Side-chain swaps in a nanobody against Coil containing protein

The target is Coil containing protein, possibly a single domain of it: MSKVMKDLAKFNALKLMATQLKHQCSAHDTFCELDGVTEELKDDIDKEISKAVASLEVRAGKLNSKYQGKLVDIVGISQS

The starting nanobody, numbered sequentially rather than by an antibody scheme: QVQLQESGGGLVAAGGSLRLSCAASGNVFNILAVGWYRQAPGKERELVASISLLGFTNYADSVKGRFTISRDNAKNTVYLAMASLKPEDTAVYYCAALVTPVGYPLIRNPKAWDYWGQGTQVTVSS

The predicted pose of the binder on its target:
Amino acid sequence: MSKVMKDLAKFNALKLMATQLKHQCSAHDTFCELDGVTEELKDDIDKEISKAVASLEVRAGKLNSKYQGKLVDIVGISQS
Amino acid sequence: QVQLQESGGGLVAAGGSLRLSCAASGNVFNILAVGWYRQAPGKERELVASISLLGFTNYADSVKGRFTISRDNAKNTVYLAMASLKPEDTAVYYCAALVTPVGYPLIRNPKAWDYWGQGTQVTVSS
Repeated sequence: MSKVMKDLAKFNALKLMATQLKHQCSAHDTFCELDGVTEELKDDIDKEISKAVASLEVRAGKLNSKYQGKLVDIVGISQS
Repeated sequence: QVQLQESGGGLVAAGGSLRLSCAASGNVFNILAVGWYRQAPGKERELVASISLLGFTNYADSVKGRFTISRDNAKNTVYLAMASLKPEDTAVYYCAALVTPVGYPLIRNPKAWDYWGQGTQVTVSS
């Protein structure tokens, strides 16, 4: 498998995982009324999820920059 | 080095619409996120909307449902579509770009952003 194809596969995996984590943040907000879930704990959980998403975006960004933006173009992110 | 140029500001009646553009040039492939800030006279800058490299968006509560951020990768341009404008939306609107990874979790802090445009005035008359 070529280097470009491996990097594209990694980029797609990073994007998919970041998307899943973003959906988990939204679902977590829906459960904020559970017994024992303080605002402090909700804030802590949202903070950790945001850090994980940020880490995945940075890693995807490094791959995209390596190919001068081509990976974003290939997968069609924000092509409207 | 990234250069940002805003356009599309102007005078508009309350209830009207306006679209701001932020054109990026230079080393644009390092951009992790683009944000729109606004600053009304006597107020601090506030994040209005942002869009990340992977397409995730954030909005200030005061503009949700009225403003839409979008990106055209072919033109290296980010747009802020503003609808149902109110006099309290009157401000100088700034485009900002984030390239430093440490800043990504801190997008509501103006100091997290590496490059700024010159600003474009939006005035909403009552």

All structures and changes in binding described here are computed predictions, not experimental observations.

1. How does S52G+Y104V compare with the starting design, which serves as the reference? Result: The variant ranks lower. In the reference, binder Ser52 in CDR2 and Tyr104 in CDR3 both hydrogen-bond to target Glu57, and the tyrosine also rests against target Ala54. The swaps remove both hydroxyls, which may leave the acidic side chain short of partners. The variant has no reliably predicted position on the target.

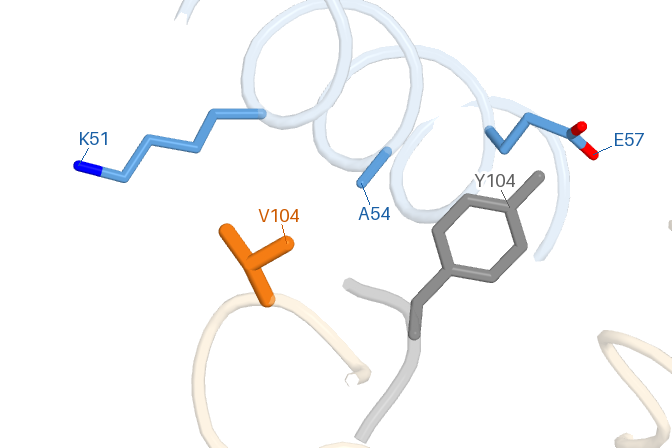
Y104V overlaid on the reference pose, with the old side chain gray, the new one orange, and target Lys51, Ala54 and Glu57 blue. In every panel, a dashed line is a polar contact in that particular model; the text goes by what most predictions agree on, which may be fewer bonds.

2. What does L54I+Y104I do? Result: It is strongly disfavored by the calculation. Binder Leu54, in CDR2, nestles among target Phe11, Lys15, Glu57 and Ala60, and its backbone hydrogen-bonds to Glu57. Isoleucine changes the shape at this position and cannot replace the hydroxyl of binder Tyr104. The new contacts are uncertain, and this pair alone cannot divide the blame.

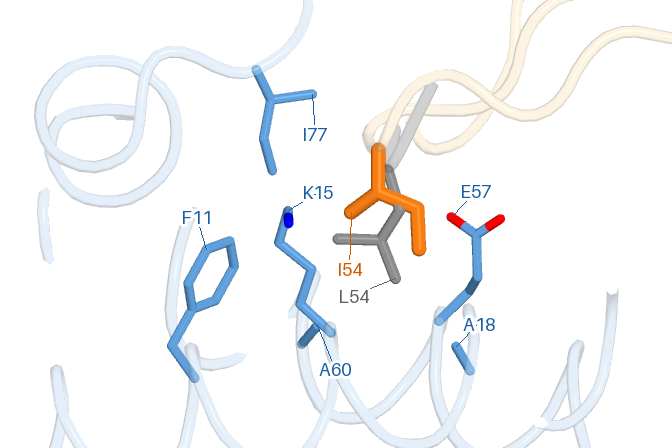
L54I overlaid on the reference pose, near target Phe11, Lys15, Glu57 and Ala60.

3. How does F29S+F56M fare? Result: It is predicted to bind more weakly. Binder Phe29, in CDR1, lies against target Ser65, Gln68 and Gly69, while binder Phe56, in CDR2, covers target Ala18, Thr19, Lys22, Val53 and Glu57. Removing both rings may cost packing at either patch, but the modelled complex is too uncertain to say which.

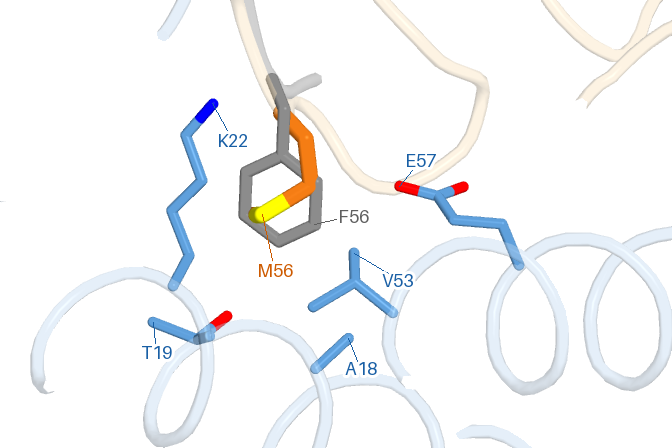
F56M beside target Ala18, Thr19, Lys22, Val53 and Glu57.

4. What happens with L54V? Result: This variant scores far below the reference and cannot be placed with confidence. Valine is still hydrophobic, but it is shorter than leucine and branches next to the backbone. It probably fits less well between target Phe11 and Ala60.

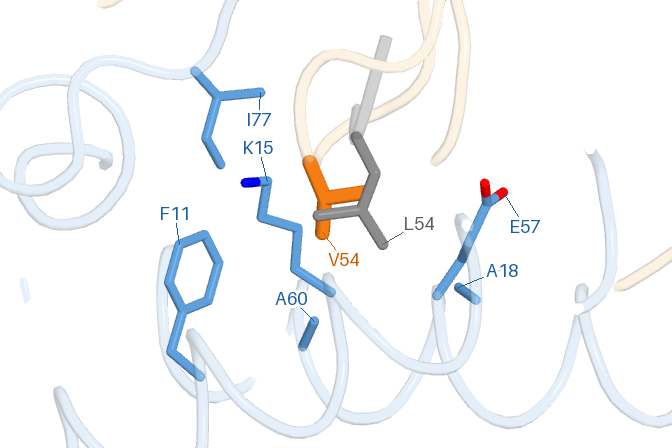
L54V among target Phe11, Lys15, Glu57 and Ala60.

5. What is the effect of L53E, in CDR2? Result: The swap is expected to reduce affinity sharply. Binder Leu53 touches target Val72 and makes a backbone hydrogen bond to target Glu57. No dependable arrangement emerges for the variant, but a negative charge seems poorly suited to a site between a nonpolar side chain and another glutamate.

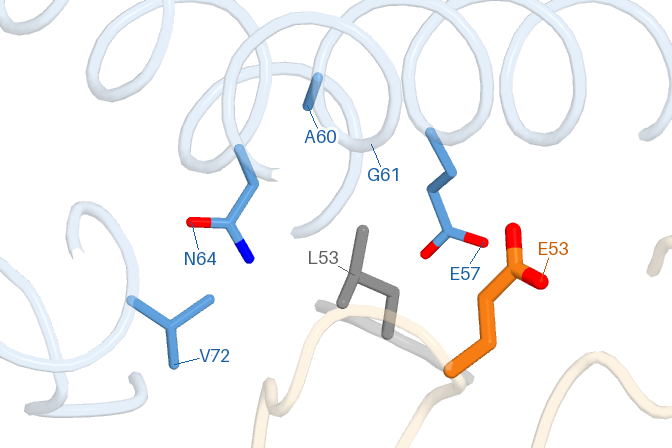
L53E near target Glu57, Ala60, Asn64 and Val72.

6. How does P105D, in CDR3, compare? Result: It ranks about level with the reference and is not kept. Neither proline nor aspartate holds a consistent contact with the target here. The neighboring binder Tyr104 gives up its contact with target Ala54 and its hydrogen bond to Glu57, settling against target Lys47 and Ser50 instead. These gains and losses may offset each other.

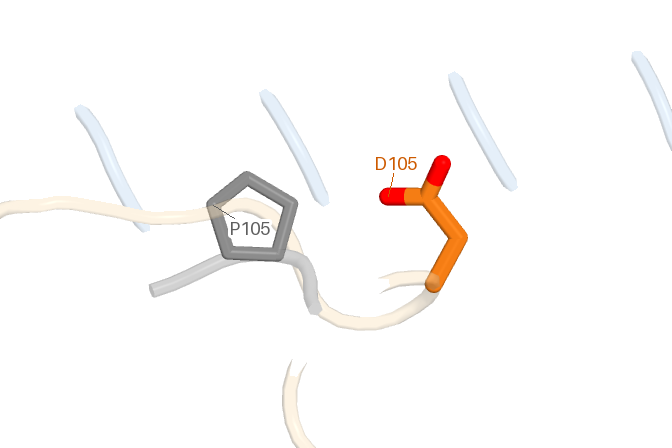
P105D with the old binder overlaid on the new pose and no target residue close enough to draw.

7. What comes of F29Y+L53F? Result: The calculation disfavors the pair. Tyrosine adds a hydroxyl to the ring beside target Gln68 and Gly69, and phenylalanine puts a wider, rigid group where leucine meets target Val72. Crowding is a possible cause, though there is no trustworthy model of the new contacts and neither swap is tested alone.

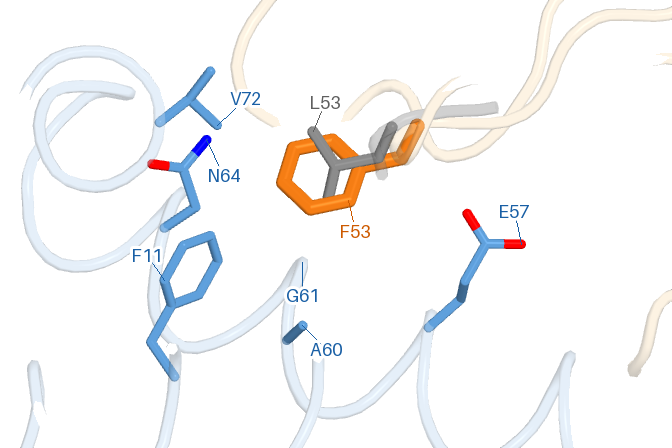
L53F near target Phe11, Glu57, Ala60, Asn64 and Val72.

8. What does F29P do? Result: Predicted binding is essentially unchanged, and the reference stays. Proline retains the contacts with target Gln68 and Gly69 but not Ser65. Elsewhere, binder Leu53 gains a contact with target Asn64 and loses its backbone bond to Glu57, while binder Leu32 leaves target Val58. An aromatic ring therefore seems optional at binder position 29.

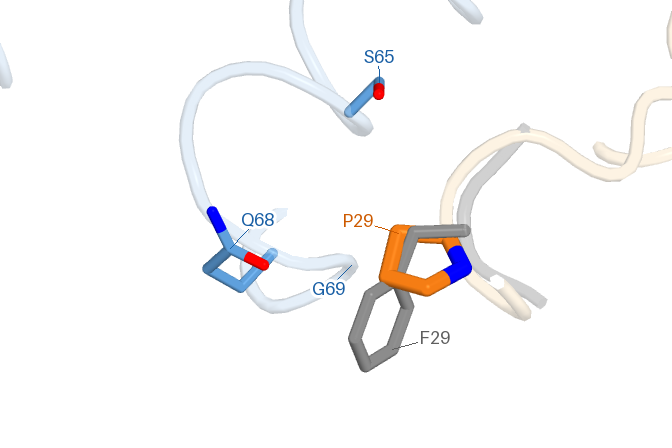
F29P beside target Ser65, Gln68 and Gly69.

9. Where does N30R+P101I rank? Result: It ranks much lower. In the reference, binder Asn30 in CDR1 hydrogen-bonds to target Ser65, and binder Pro101 in CDR3 leans on target Val58. Arginine may be too long to preserve the bond, or isoleucine may fit poorly in the loop. With the variant's placement unresolved, both explanations remain open.

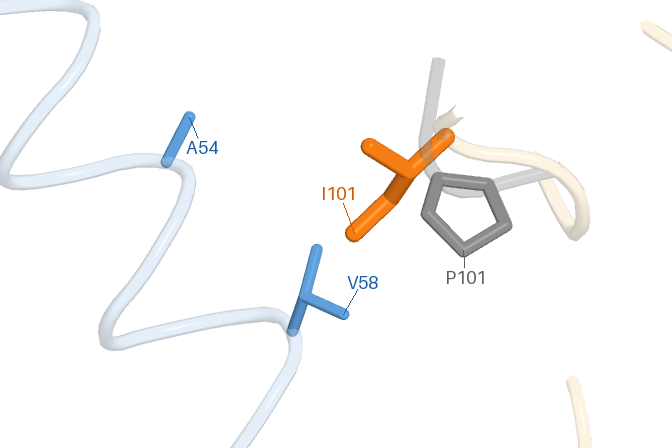
P101I overlaid on the reference pose, beside target Ala54 and Val58.

10. How does L54M fare? Result: Weaker binding is predicted, though the drop is smaller than with valine. Methionine is flexible and, like leucine, unbranched next to the backbone. It may partly imitate leucine's fit against target Phe11, Lys15 and Ala60, but its own contacts cannot be assigned reliably.

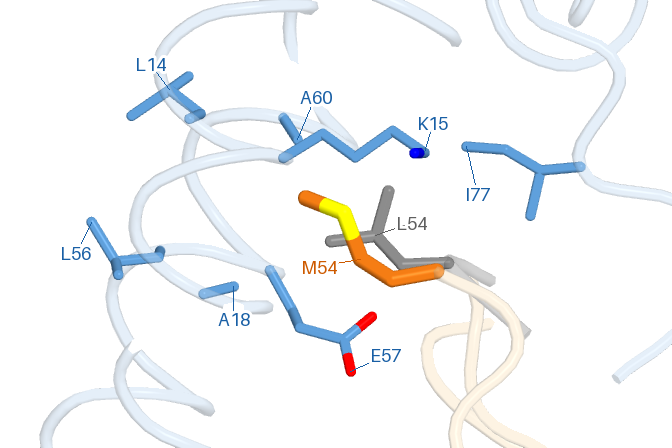
L54M among target Leu14, Lys15, Ala18, Glu57 and Ala60.

11. What does L54I do on its own? Result: It scores far below the reference, with no convincing docked arrangement. This swap is thus enough for a large loss without Y104I. Isoleucine and leucine have the same atoms, so the pocket by target Phe11 and Ala60 appears to select for shape, with branching next to the backbone especially costly.

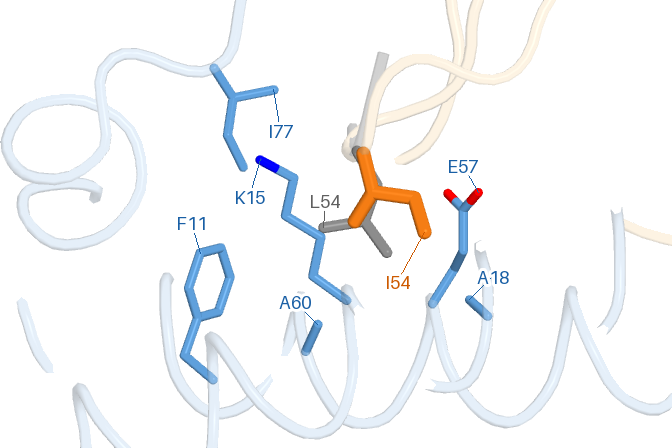
L54I among target Phe11, Lys15, Ala18, Glu57 and Ala60.

12. What happens with F29L+L54I? Result: The pair is predicted to bind much more weakly, and its contacts are uncertain. Leucine keeps binder position 29 hydrophobic, but evidently does not make up for isoleucine at position 54. Since L54I alone causes a large drop, little can be concluded about F29L.

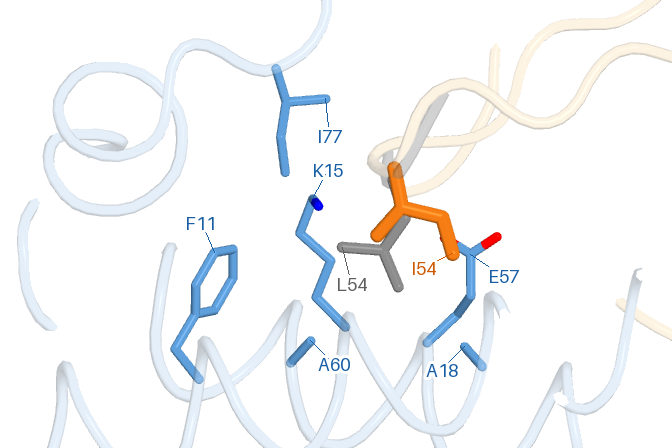
L54I from this pair overlaid on the reference pose, near target Phe11, Lys15, Glu57 and Ala60.

13. How does S52T+L53S compare? Result: The calculation strongly disfavors it. Threonine preserves a hydroxyl that could reach target Glu57, whereas serine removes the nonpolar bulk that binder Leu53 sets against target Val72. Lost packing is a plausible cause, although no reliable complex is available to confirm it.

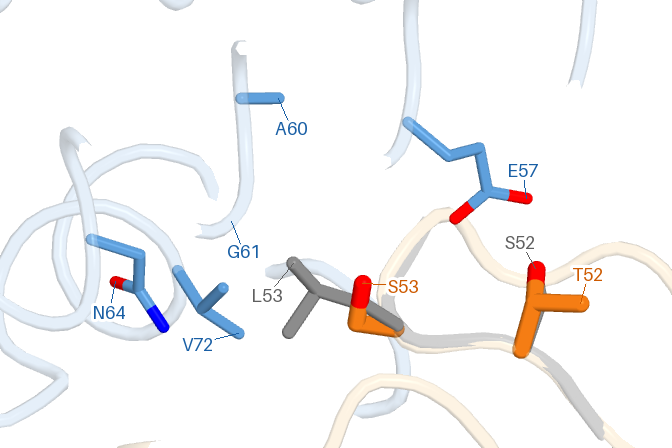
S52T+L53S overlaid on the reference pose, near target Glu57, Ala60, Asn64 and Val72.

14. What does S52T do on its own? Result: It scores on a par with the reference and is not adopted. Binder Thr52 keeps the hydrogen bond to target Glu57 and also presses against that residue. Binder Thr57 gains a contact with target Ser80, while binder Leu32 parts from target Val58 and binder Leu53 loses its backbone bond. This tolerance points to L53S, alone or in combination, as the previous variant's problem.

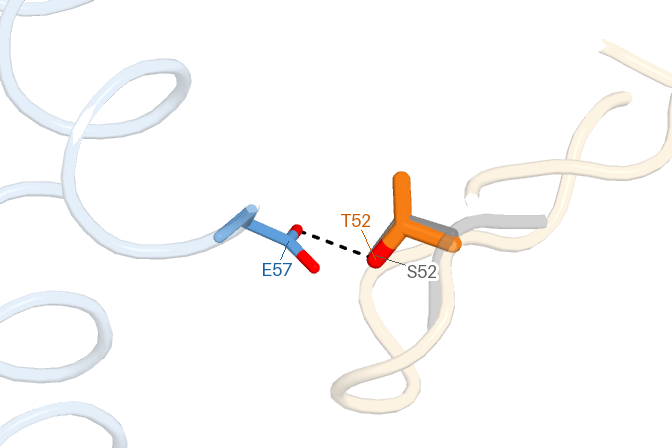
S52T beside target Glu57.

15. What is the effect of S52G alone? Result: A large reduction in affinity is expected, and the binder's position becomes uncertain. Glycine has no hydroxyl to offer target Glu57 and may loosen the loop. Since serine and threonine both serve, the hydrogen bond probably matters. The contacts do not explain why the loss is milder in S52G+Y104V.

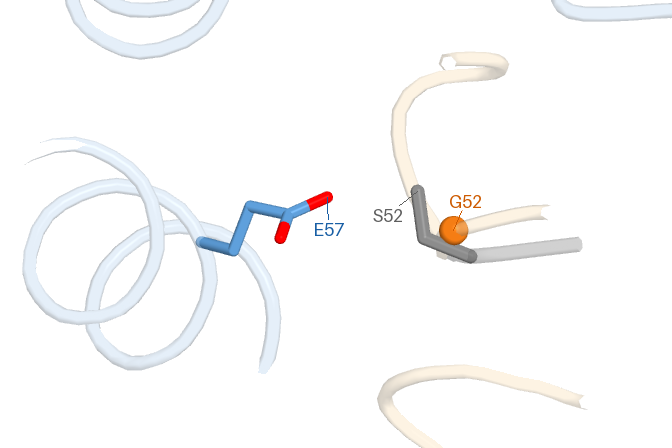
S52G beside target Glu57.

16. How does G55W, in CDR2, fare? Result: It ranks higher and becomes the new reference. Binder Gly55 only grazes target Ile77, whereas tryptophan spreads across target Lys15, Val72, Val75, Gly76 and Gln79. Its broad ring appears to cover helical surface that glycine leaves unused, meeting the valines and probably the hydrocarbon portions of lysine and glutamine.

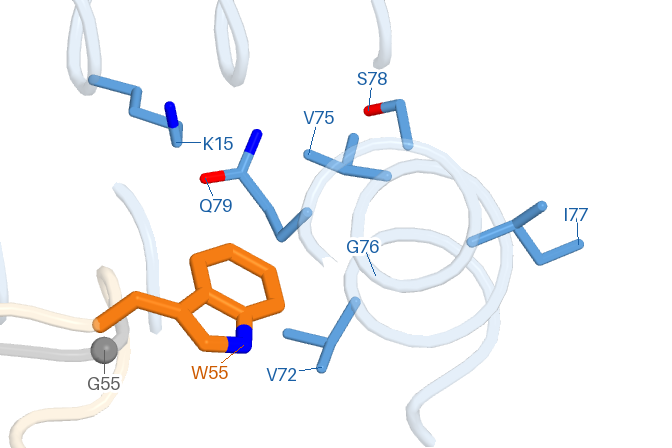
G55W among target Lys15, Val72, Val75, Gly76, Ile77 and Gln79.

17. With Trp55 in the binder, what does F56L+P101A do? Result: The variant is predicted to bind more tightly, and both swaps join the reference. Binder Leu56 keeps the contacts with target Ala18 and Lys22 but drops Thr19 and Val53, and binder Ala101 only brushes target Ala54 and Val58. Meanwhile, binder Trp55 reaches target Phe11, binder Leu32 meets target Glu57, and binder Thr57 forms a backbone hydrogen bond to target Lys22. Smaller side chains may let the loops settle more closely, but neither swap can be credited separately.

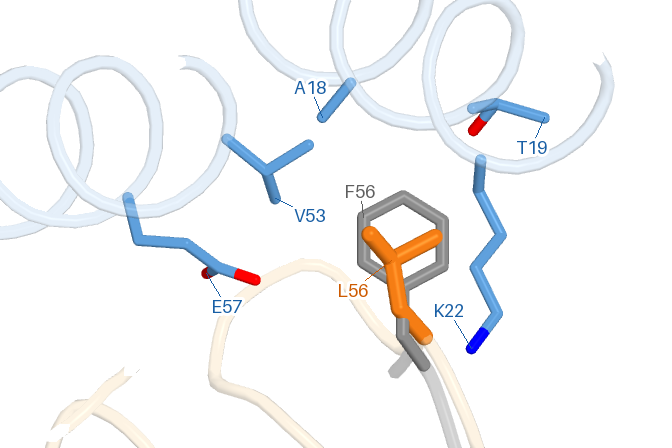
F56L beside target Ala18, Thr19, Lys22, Val53 and Glu57.

18. How does Y104F compare with this reference? Result: It scores below the reference and is set aside. Phenylalanine still lies against target Ala54 and Glu57, but loses the hydrogen bond to Glu57 and the contact with Val53. Binder Leu32 and Pro105 also lose touch with target Glu57 and Lys51, respectively, although binder Leu53 regains target Val72. The swap removes only a hydroxyl, which suggests that this group helps in the present arrangement.

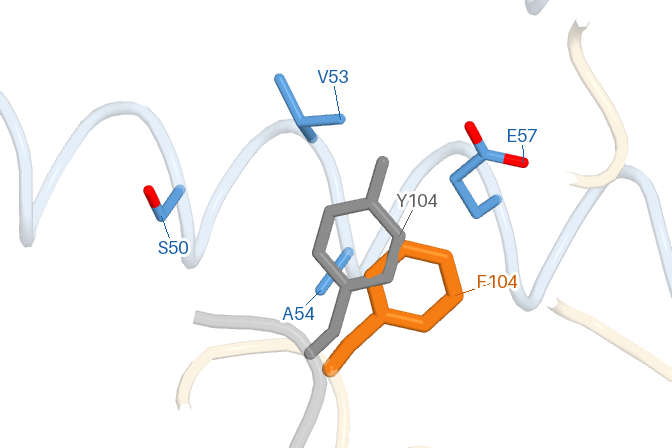
Y104F near target Ser50, Val53, Ala54 and Glu57.

19. What happens with Y104R? Result: This swap is disfavored by the calculation and is not kept. Arginine could in principle pair with target Glu57, yet it makes no lasting contact with the target. Binder Leu54 loses its backbone bond to Glu57, and binder Trp55 and Pro105 leave target Phe11 and Ser50. Gains elsewhere, including a hydrogen bond from binder Asn30 to target Ser65, apparently do not compensate.

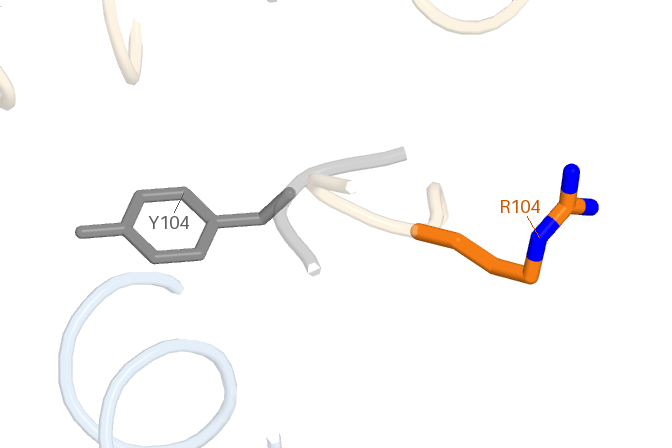
Y104R with the old binder overlaid on the new pose and no target residue close enough to draw.

The best design overall carries G55W+F56L+P101A. It ranks far higher than the starting design, and its interface is predicted with moderate confidence.

Its sequence is: QVQLQESGGGLVAAGGSLRLSCAASGNVFNILAVGWYRQAPGKERELVASISLLWLTNYADSVKGRFTISRDNAKNTVYLAMASLKPEDTAVYYCAALVTAVGYPLIRNPKAWDYWGQGTQVTVSS

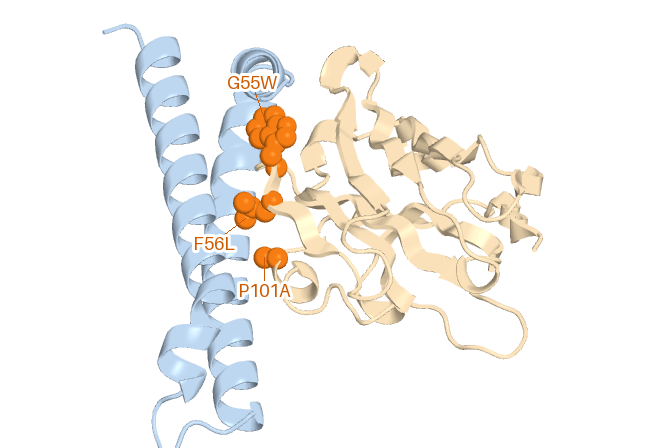
The whole final complex, with the target pale blue, the binder pale orange and the side chains from G55W+F56L+P101A as orange spheres.

Against this target, the predictions favor an interface built around CDR2. Binder position 54 calls for leucine against target Phe11, Lys15 and Ala60, and position 55 benefits from tryptophan reaching target Val72 and Val75. Leucine is also the best residue tried at binder position 53. Target Glu57 is the polar center, accepting hydrogen bonds from a small hydroxyl side chain at binder position 52, the backbone of Leu54 and the hydroxyl of Tyr104. Leucine at binder position 56 and alanine at 101 are favored as a pair, while positions 29 and 105 tolerate proline and aspartate, respectively, in the starting design.

The predictions argue against glycine at binder position 52, glutamate at 53, and methionine or especially valine and isoleucine at 54. At binder position 104, neither a plain aromatic ring nor a positive charge is expected to match tyrosine's combination of packing and hydrogen bonding.